Scientist: The target is the antibiotic biosynthesis monooxygenase from Actinomycetes.

Its sequence is: MSTIELNGTLICKDVSDVSSVERFLPKHVELSRDEPGCLRFEVTQSDDPLVWNVSEQSTDQASFDSHQARVKASEWGHATSHIPCDYTIARPEEAEMVDYHRQSPSGSPGRDSDGGIH

The starting minibinder is: RSEWLRGYGEEEYEEYKRAAKSYFEILFRNAKEILASGLFSEEDTKAVSETAAIVEGYLRDPDFQIPEKGMLKEIERRGRKVIALYEALKAQ

Here is the predicted structure of the unmutated complex.
């Protein structure tokens, strides 16, 4: 069984972004942890109060992809899509690692092959 | 309640208030650690001390009030310095 791990940060620019995260986070965590393939899902505020640590683990690629699709369509996904993120996606049992980064939307809409919202 | 938040519903206002208070509390805590360290220049120490005093003023009110929009933006601007110095402190 090849699990998928995602670890990284969600990088708020100001208190308004933090408020959006805090508003939608409880439901986002609840729904994510209720997904059949969710092994771990944690989002915690760091010592930098604008930065949130994201840690998740899925049983397989299909579960990871399903999570990404649901998040992209969710209230959380819509409310936080403008917030930059910096993630590493890994398959530890296969020694694979891929970085994902989403910039602030002051430019073009995000380029995102994997959904990239968490 | 500040006028610039008048369009918020009660739940949204309380959520914003909680986020602002948490932000100020972390800045104040980090600022105190920076100041206690003694590791930074007089200029940086003065900047951090000023930010600490400002956020402490709001935190001292038992019914925390969100600053006016311009003041909140100023606190956020000053806070970036505190965050940067705190990261430098922890890298020690």
């Amino acid at each position: 069984m090849s699990t998928i791990e995602l670890n990284g940060t969600l990088i708020c620019k100001d208190v308004s972004d933090v408020s959006s995260v805090e508003r939608f986070l409880p439901k986002h965590v609840e729904l994510s942890r209720d997904e059949p393939g969710c092994l771990r899902f944690e989002v915690t505020q760091s010592d930098d109060p604008l930065v949130w640590n994201v840690s998740e683990q899925s049983t397989d690629q299909a579960s990871f992809d399903s999570h990404q699709a649901r998040v992209k369509a969710s209230e959380w996904g819509h409310a936080t899509s403008h917030i930059p993120c910096d993630y590493t996606i890994a398959r530890p049992e296969e020694a694979e690692m891929v970085d994902y980064h989403r910039q602030s939307p002051s430019g073009s809409p995000g380029r995102d092959s994997d959904g990239g919202i968490h | 309640r500040s006028e610039w938040l008048r369009g918020y519903g009660e739940e949204e206002y309380e959520e914003y208030k909680r986020a602002a208070k948490s932000y100020f509390e972390i800045l104040f805590r980090n600022a105190k650690e920076i100041l206690a360290s003694g590791l930074f220049s007089e200029e940086d120490t003065k900047a951090v001390s000023e930010t600490a005093a400002i956020v402490e003023g709001y935190l001292r009110d038992p019914d925390f009030q969100i600053p006016e929009k311009g003041m909140l933006k100023e606190i956020e601007r000053r806070g970036r310095k505190v965050i940067a110095l705190y990261e430098a402190l922890k890298a020690q």

Colleague: Every structure and every effect on binding discussed here comes from a computational prediction, not a measurement.

Scientist: What does I26L/E76T do to the binder?

Colleague: It is predicted to be strongly deleterious. In the starting design, I26 on helix 1 rests against the target's P49. E76, on helix 3, lies against the target's D14 and V15 and hydrogen-bonds to the V15 backbone. Threonine may be too short to keep that bond, but the variant has no reliably modelled placement, and the two substitutions cannot be judged separately. The starting design remains the current lead.

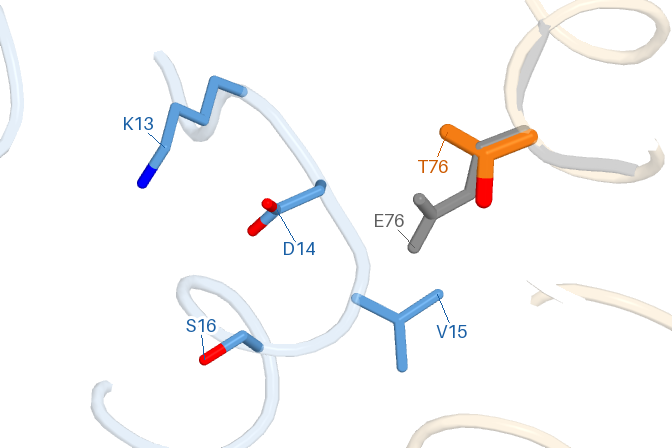
E76T laid onto the earlier design's pose, with the old side chain gray, the new one orange and target residues K13, D14, V15 and S16 blue. In every panel, a dashed line is a polar contact in that particular model; the description keeps to bonds found in a majority of the models.

Scientist: How about E76S/I83N?

Colleague: The predicted effect is again strongly negative, and the binder's position becomes uncertain. Serine removes a negative charge near the target's D14, but probably gives up the backbone hydrogen bond too. Further along helix 3, asparagine puts a polar amide where I83 lay against the target's D48 and P49. Either change could be responsible.

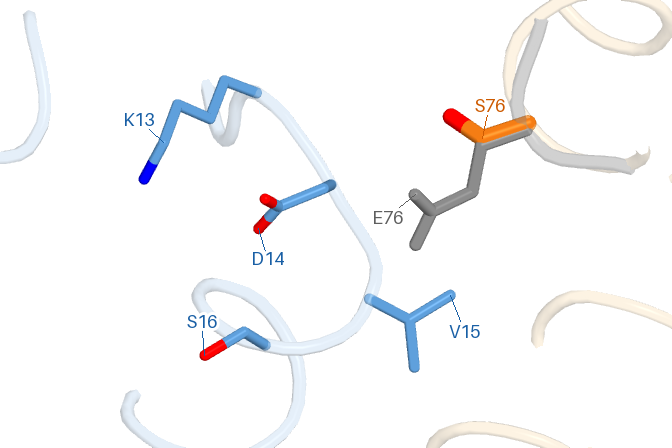
E76S laid onto the earlier design's pose, beside target residues K13, D14, V15 and S16.

Scientist: And Y23W/I83E?

Colleague: That pair is predicted to be highly deleterious, with no dependable arrangement of the complex. The binder's Y23 sits against the target's V15, P49 and L50, a hydrophobic patch where tryptophan may be too bulky. Glutamate at binder position 83 would also bring a like charge toward the target's D48.

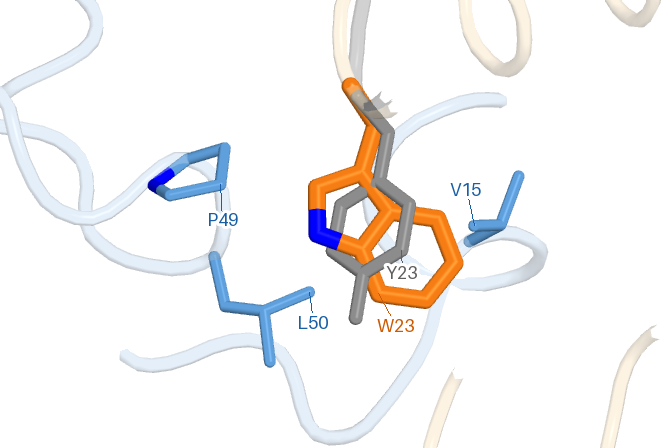
Y23W overlaid on the earlier design's pose, with target residues V15, P49 and L50.

Scientist: What happens with A20Y/E87Y?

Colleague: It is predicted to be neutral, so neither substitution is kept. The binder's A20 only grazes the target's V15, whereas tyrosine settles against it. Y87 removes a like charge near the target's D48 but hardly reaches that residue. Meanwhile, the binder's E12 loses its packing and salt bridge with the target's R23, and the binder's Y16 leaves V15, so gains and losses may cancel.

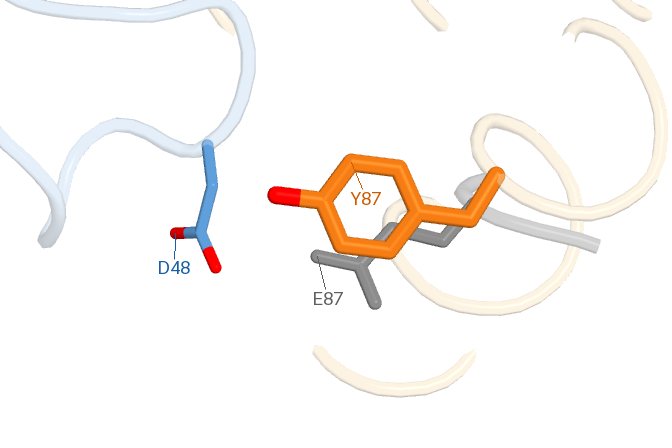
E87Y beside target residue D48.

Scientist: How does Y16F/L72K fare?

Colleague: It has a large negative predicted effect. The binder's Y16 covers the target's V15, S16 and S19, while L72 on helix 3 just brushes that valine. Phenylalanine drops a hydroxyl, and lysine brings a charge near a hydrophobic side chain. Without a trustworthy model of the complex, it is unclear which matters.

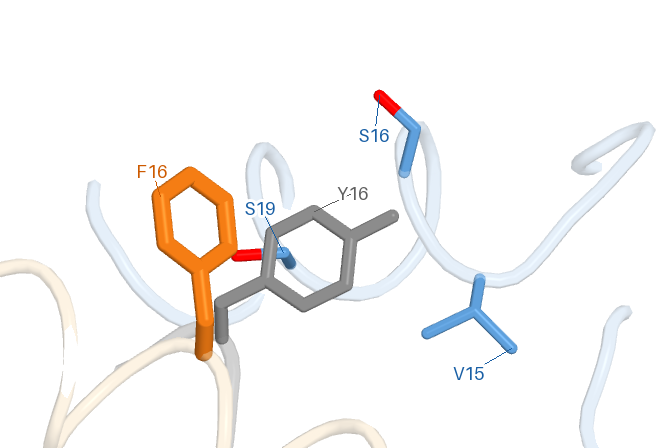
Y16F laid onto the earlier design's pose, near target residues V15, S16 and S19.

Scientist: What about A19L alone?

Colleague: This substitution is predicted to be strongly deleterious. The binder's A19 holds its methyl group against V18 and S19 on a target helix. With leucine the binder finds no convincing placement, which suggests that the helices approach too closely here for a larger side chain.

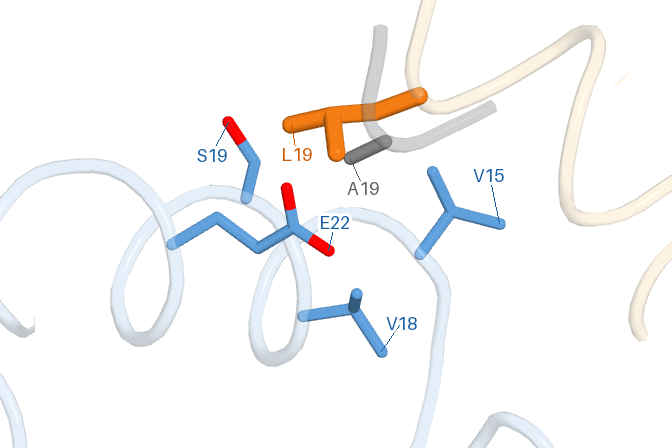
A19L with target residues V15, V18, S19 and E22.

Scientist: What comes of Y16Q/I83R?

Colleague: The predicted effect is negative, though less severe. Glutamine replaces the ring lying over the target's V15, S16 and S19, and arginine replaces the isoleucine beside its D48 and P49. Arginine might pair with D48, but the modelled complex is too uncertain to show that. Losing nonpolar surface at either site is a plausible cost.

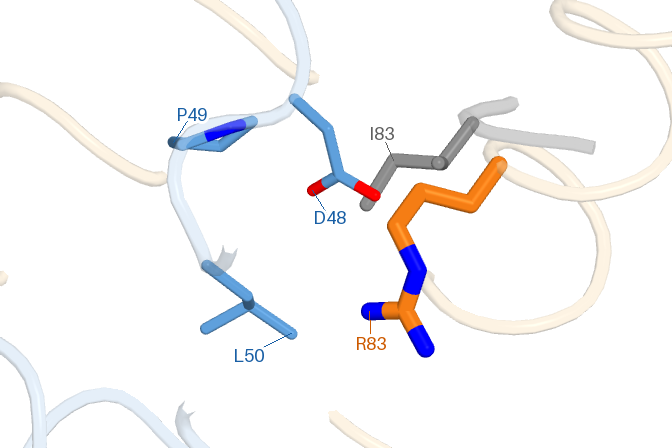
I83R with target residues D48, P49 and L50.

Scientist: And E76F by itself?

Colleague: It is predicted to be highly deleterious, leaving the binding arrangement unresolved. Phenylalanine offers packing surface, but its side chain cannot hydrogen-bond to the backbone of the target's V15. Together with the threonine and serine variants, this suggests that glutamate's reach and hydrogen bond outweigh any repulsion from the target's D14.

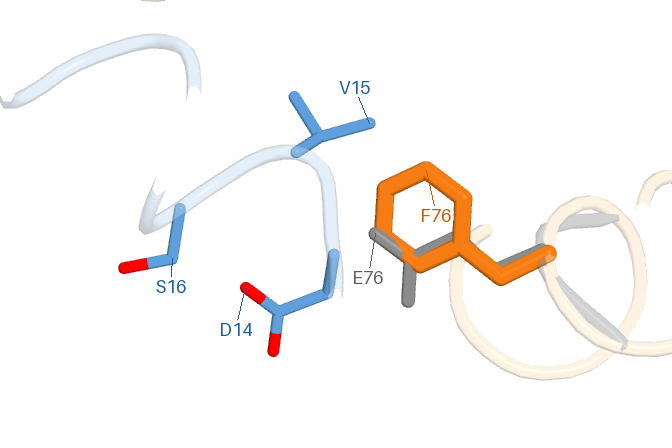
E76F overlaid on the earlier design's pose, with target residues D14, V15 and S16.

Scientist: What does R18N/I83V do?

Colleague: It is predicted to be beneficial and becomes the current lead. Binder position 18 only skims the target's E22, before and after. V83 keeps contact with the target's D48 but releases P49, while the binder's I26 gains the target's D47 and the binder's L27 meets P49. The binder's E12 stops packing against the target's R23. The smaller valine may let helix 1 settle closer to the target loop, though this pair does not isolate it.

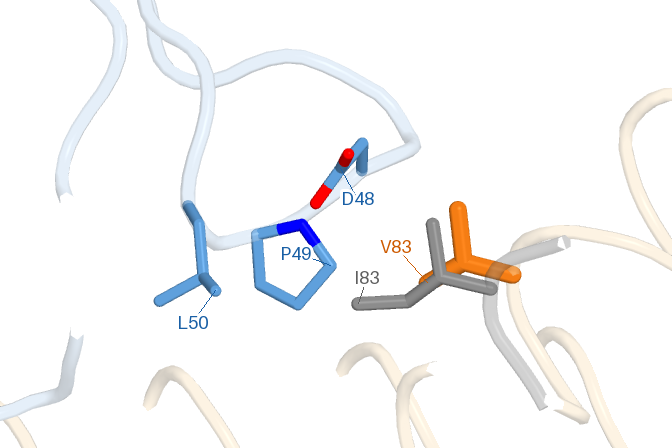
I83V beside target residues D48, P49 and L50.

Scientist: On that background, how does E15D/A19H fare?

Colleague: The predicted effect is strongly negative, with no reliable placement. The binder's E15 lies against the target's R23 and forms a salt bridge that the shorter aspartate might miss. The binder's A19 nestles against the target's V18 and S19, with a backbone hydrogen bond to E22. Histidine may crowd that spot, as inferred for leucine.

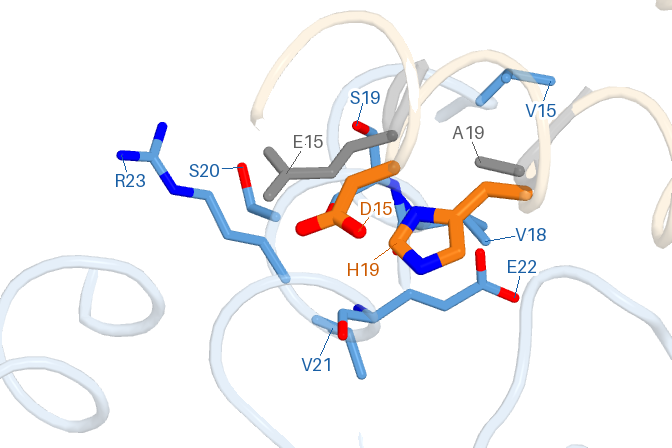
E15D/A19H laid onto the earlier design's pose, with target residues including V18, S19, E22 and R23.

Scientist: What about I26M?

Colleague: It is predicted to be deleterious. The binder's I26 spans the target's Q45, D47 and P49, whereas methionine contacts D48 and P49. The binder's Y23 and L27 both lose P49, and its R29 loses a salt bridge with D47, although its E12 regains contact with the target's R23. Isoleucine's compact, branched shape seems to seat this loop better than a long, flexible chain does.

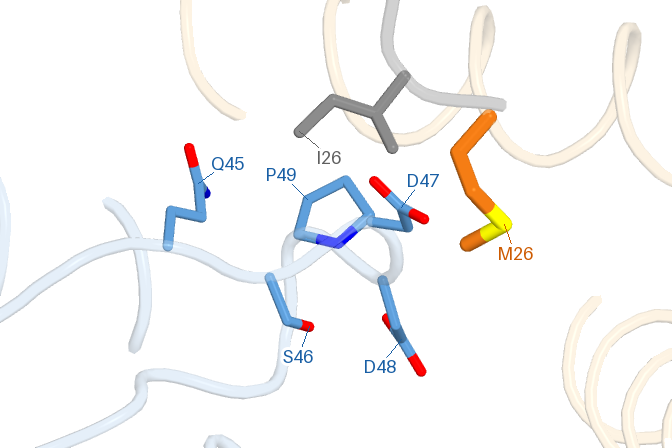
I26M with target residues Q45, S46, D47, D48 and P49.

Scientist: And E15A/Y16M?

Colleague: The predicted effect is strongly positive, making this the current lead. The binder's A15 still touches the target's R23, and the salt bridge lost with E15 is now supplied by the binder's E11. M16 lies across the target's V15, S16 and S19, where tyrosine in the previous lead reached only V15 and S16. The binder's S22 also gains a hydrogen bond to the target's E22. Slimmer side chains may let the helices fit more closely, but the credit belongs to the pair.

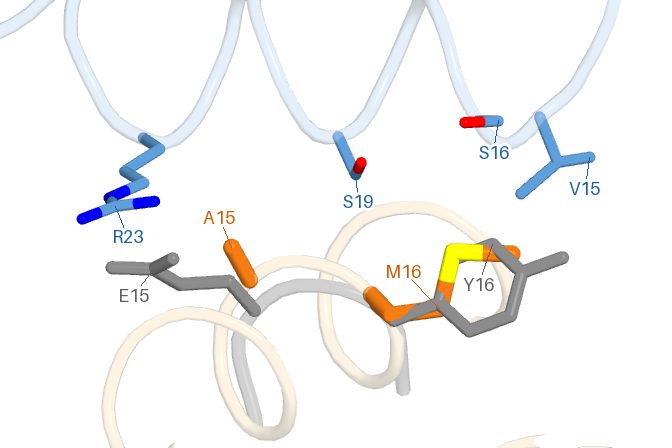
E15A/Y16M with target residues V15, S16, S19 and R23.

Scientist: What happens with Y23V?

Colleague: Valine is predicted to be beneficial and is carried forward. It keeps the target's V15 and P49, gives up L50 and adds V18. On helix 3, the binder's R80 now covers L50 and forms a salt bridge with the target's D48. A compact hydrophobic residue probably leaves room for that helix to approach, which would also fit the poor showing of the tryptophan variant.

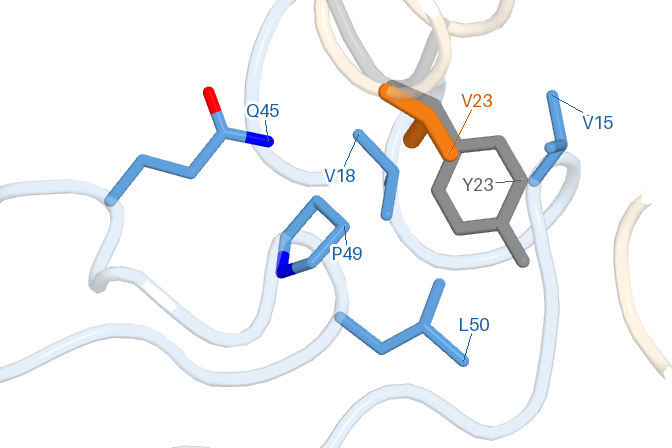
Y23V among target residues V15, V18, Q45, P49 and L50.

Scientist: How about E11D?

Colleague: The prediction is neutral, and the current lead keeps glutamate. Aspartate scarcely reaches the target's R23, so that salt bridge goes, as does the one between the binder's K73 and the target's D14. The contacts do not explain why this costs so little, though salt bridges exposed to water often contribute only modestly.

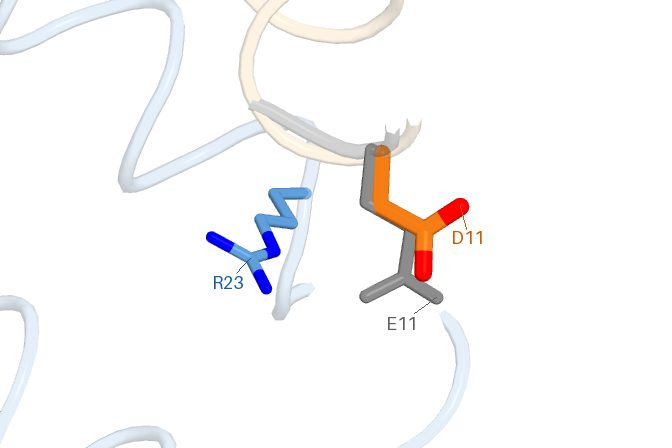
E11D beside target residue R23.

Scientist: What does I26P/L27V do?

Colleague: Its predicted effect is negative. P26 retains the target's P49 but loses Q45 and D47, and V27 makes only glancing contact with P49, where leucine sat against it. The binder's R29, K73 and R80 lose their salt bridges to the target's D47, D14 and D48 respectively, although R80 gains a hydrogen bond to the target's K13 backbone. Reduced packing may be the cause, and proline could also distort helix 1.

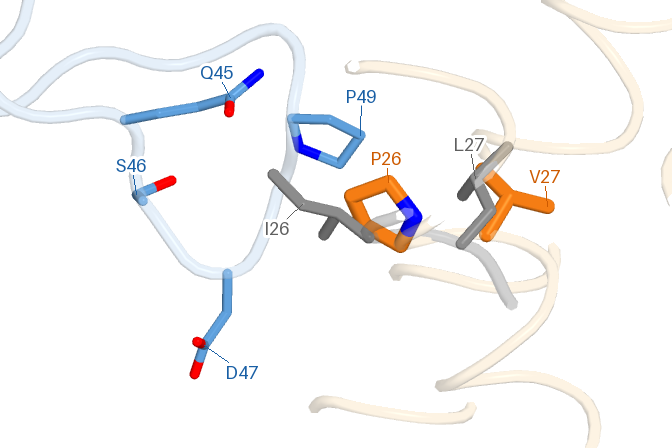
I26P/L27V with target residues Q45, S46, D47 and P49.

Scientist: And N18R/L27F?

Colleague: This variant is predicted to be neutral and is not kept. The restored arginine only brushes the target's E22 and R23. Phenylalanine meets the target's P49 as leucine did, while the binder's R80 loses contact with the target's L50. Both positions appear to tolerate these changes, unless opposing effects cancel.

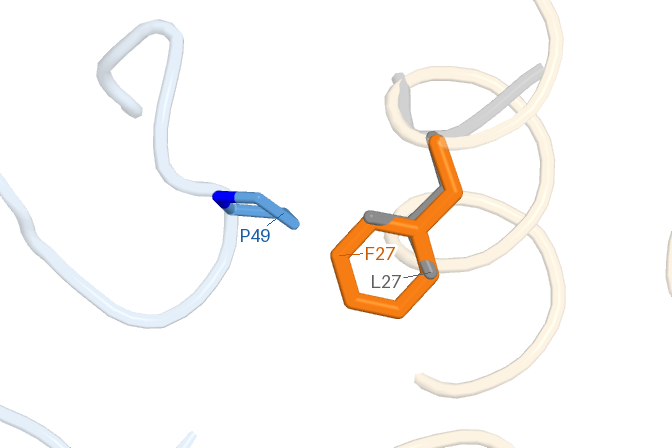
L27F beside target residue P49.

Scientist: Which design comes out best overall?

Colleague: The one carrying E15A/Y16M/R18N/Y23V/I83V. Its predicted advantage over the start is large, and its interface is modelled with confidence.

Its sequence is: RSEWLRGYGEEEYEAMKNAAKSVFEILFRNAKEILASGLFSEEDTKAVSETAAIVEGYLRDPDFQIPEKGMLKEIERRGRKVVALYEALKAQ

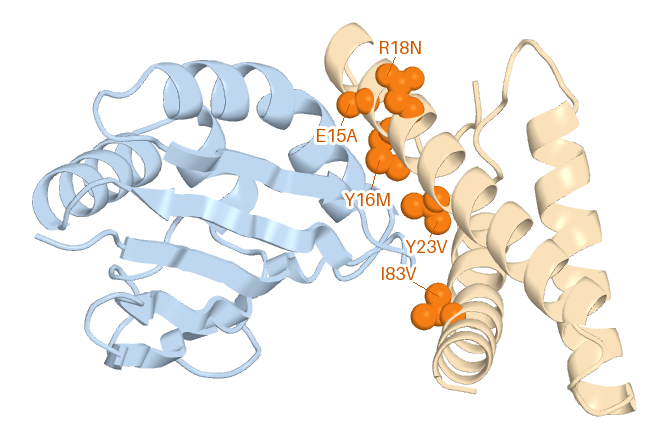
The whole final complex, with the target pale blue, the binder pale orange and the side chains that differ from the start as orange spheres.

Scientist: So what does this target want from a binder?

Colleague: The predictions favor modestly sized nonpolar side chains against the target's V15, V18 and P49 and their neighbours. On binder helix 1, that means alanine at 19, valine at 23, isoleucine at 26 and leucine or possibly phenylalanine at 27, with A15 and M16 favored as a pair. On helix 3, they favor glutamate at 76 for its hydrogen bond to the target's V15 backbone, with L72 against that valine, and V83 and Y86 against the target's D48 and D47.

Polar contacts surround this core. The binder's S22 hydrogen-bonds to the target's E22 and Q45, and its N30 to the target's D47 backbone. The binder's R29, K73 and R80 pair with target aspartates, and its E11 with the target's R23, although the E11 and K73 bridges appear dispensable.

The predictions argue against bulk at binder position 19, methionine at 26 and replacing E76. More tentatively, since these came in pairs, they disfavor tryptophan at 23, proline at 26, lysine at 72 and polar or charged residues at 83.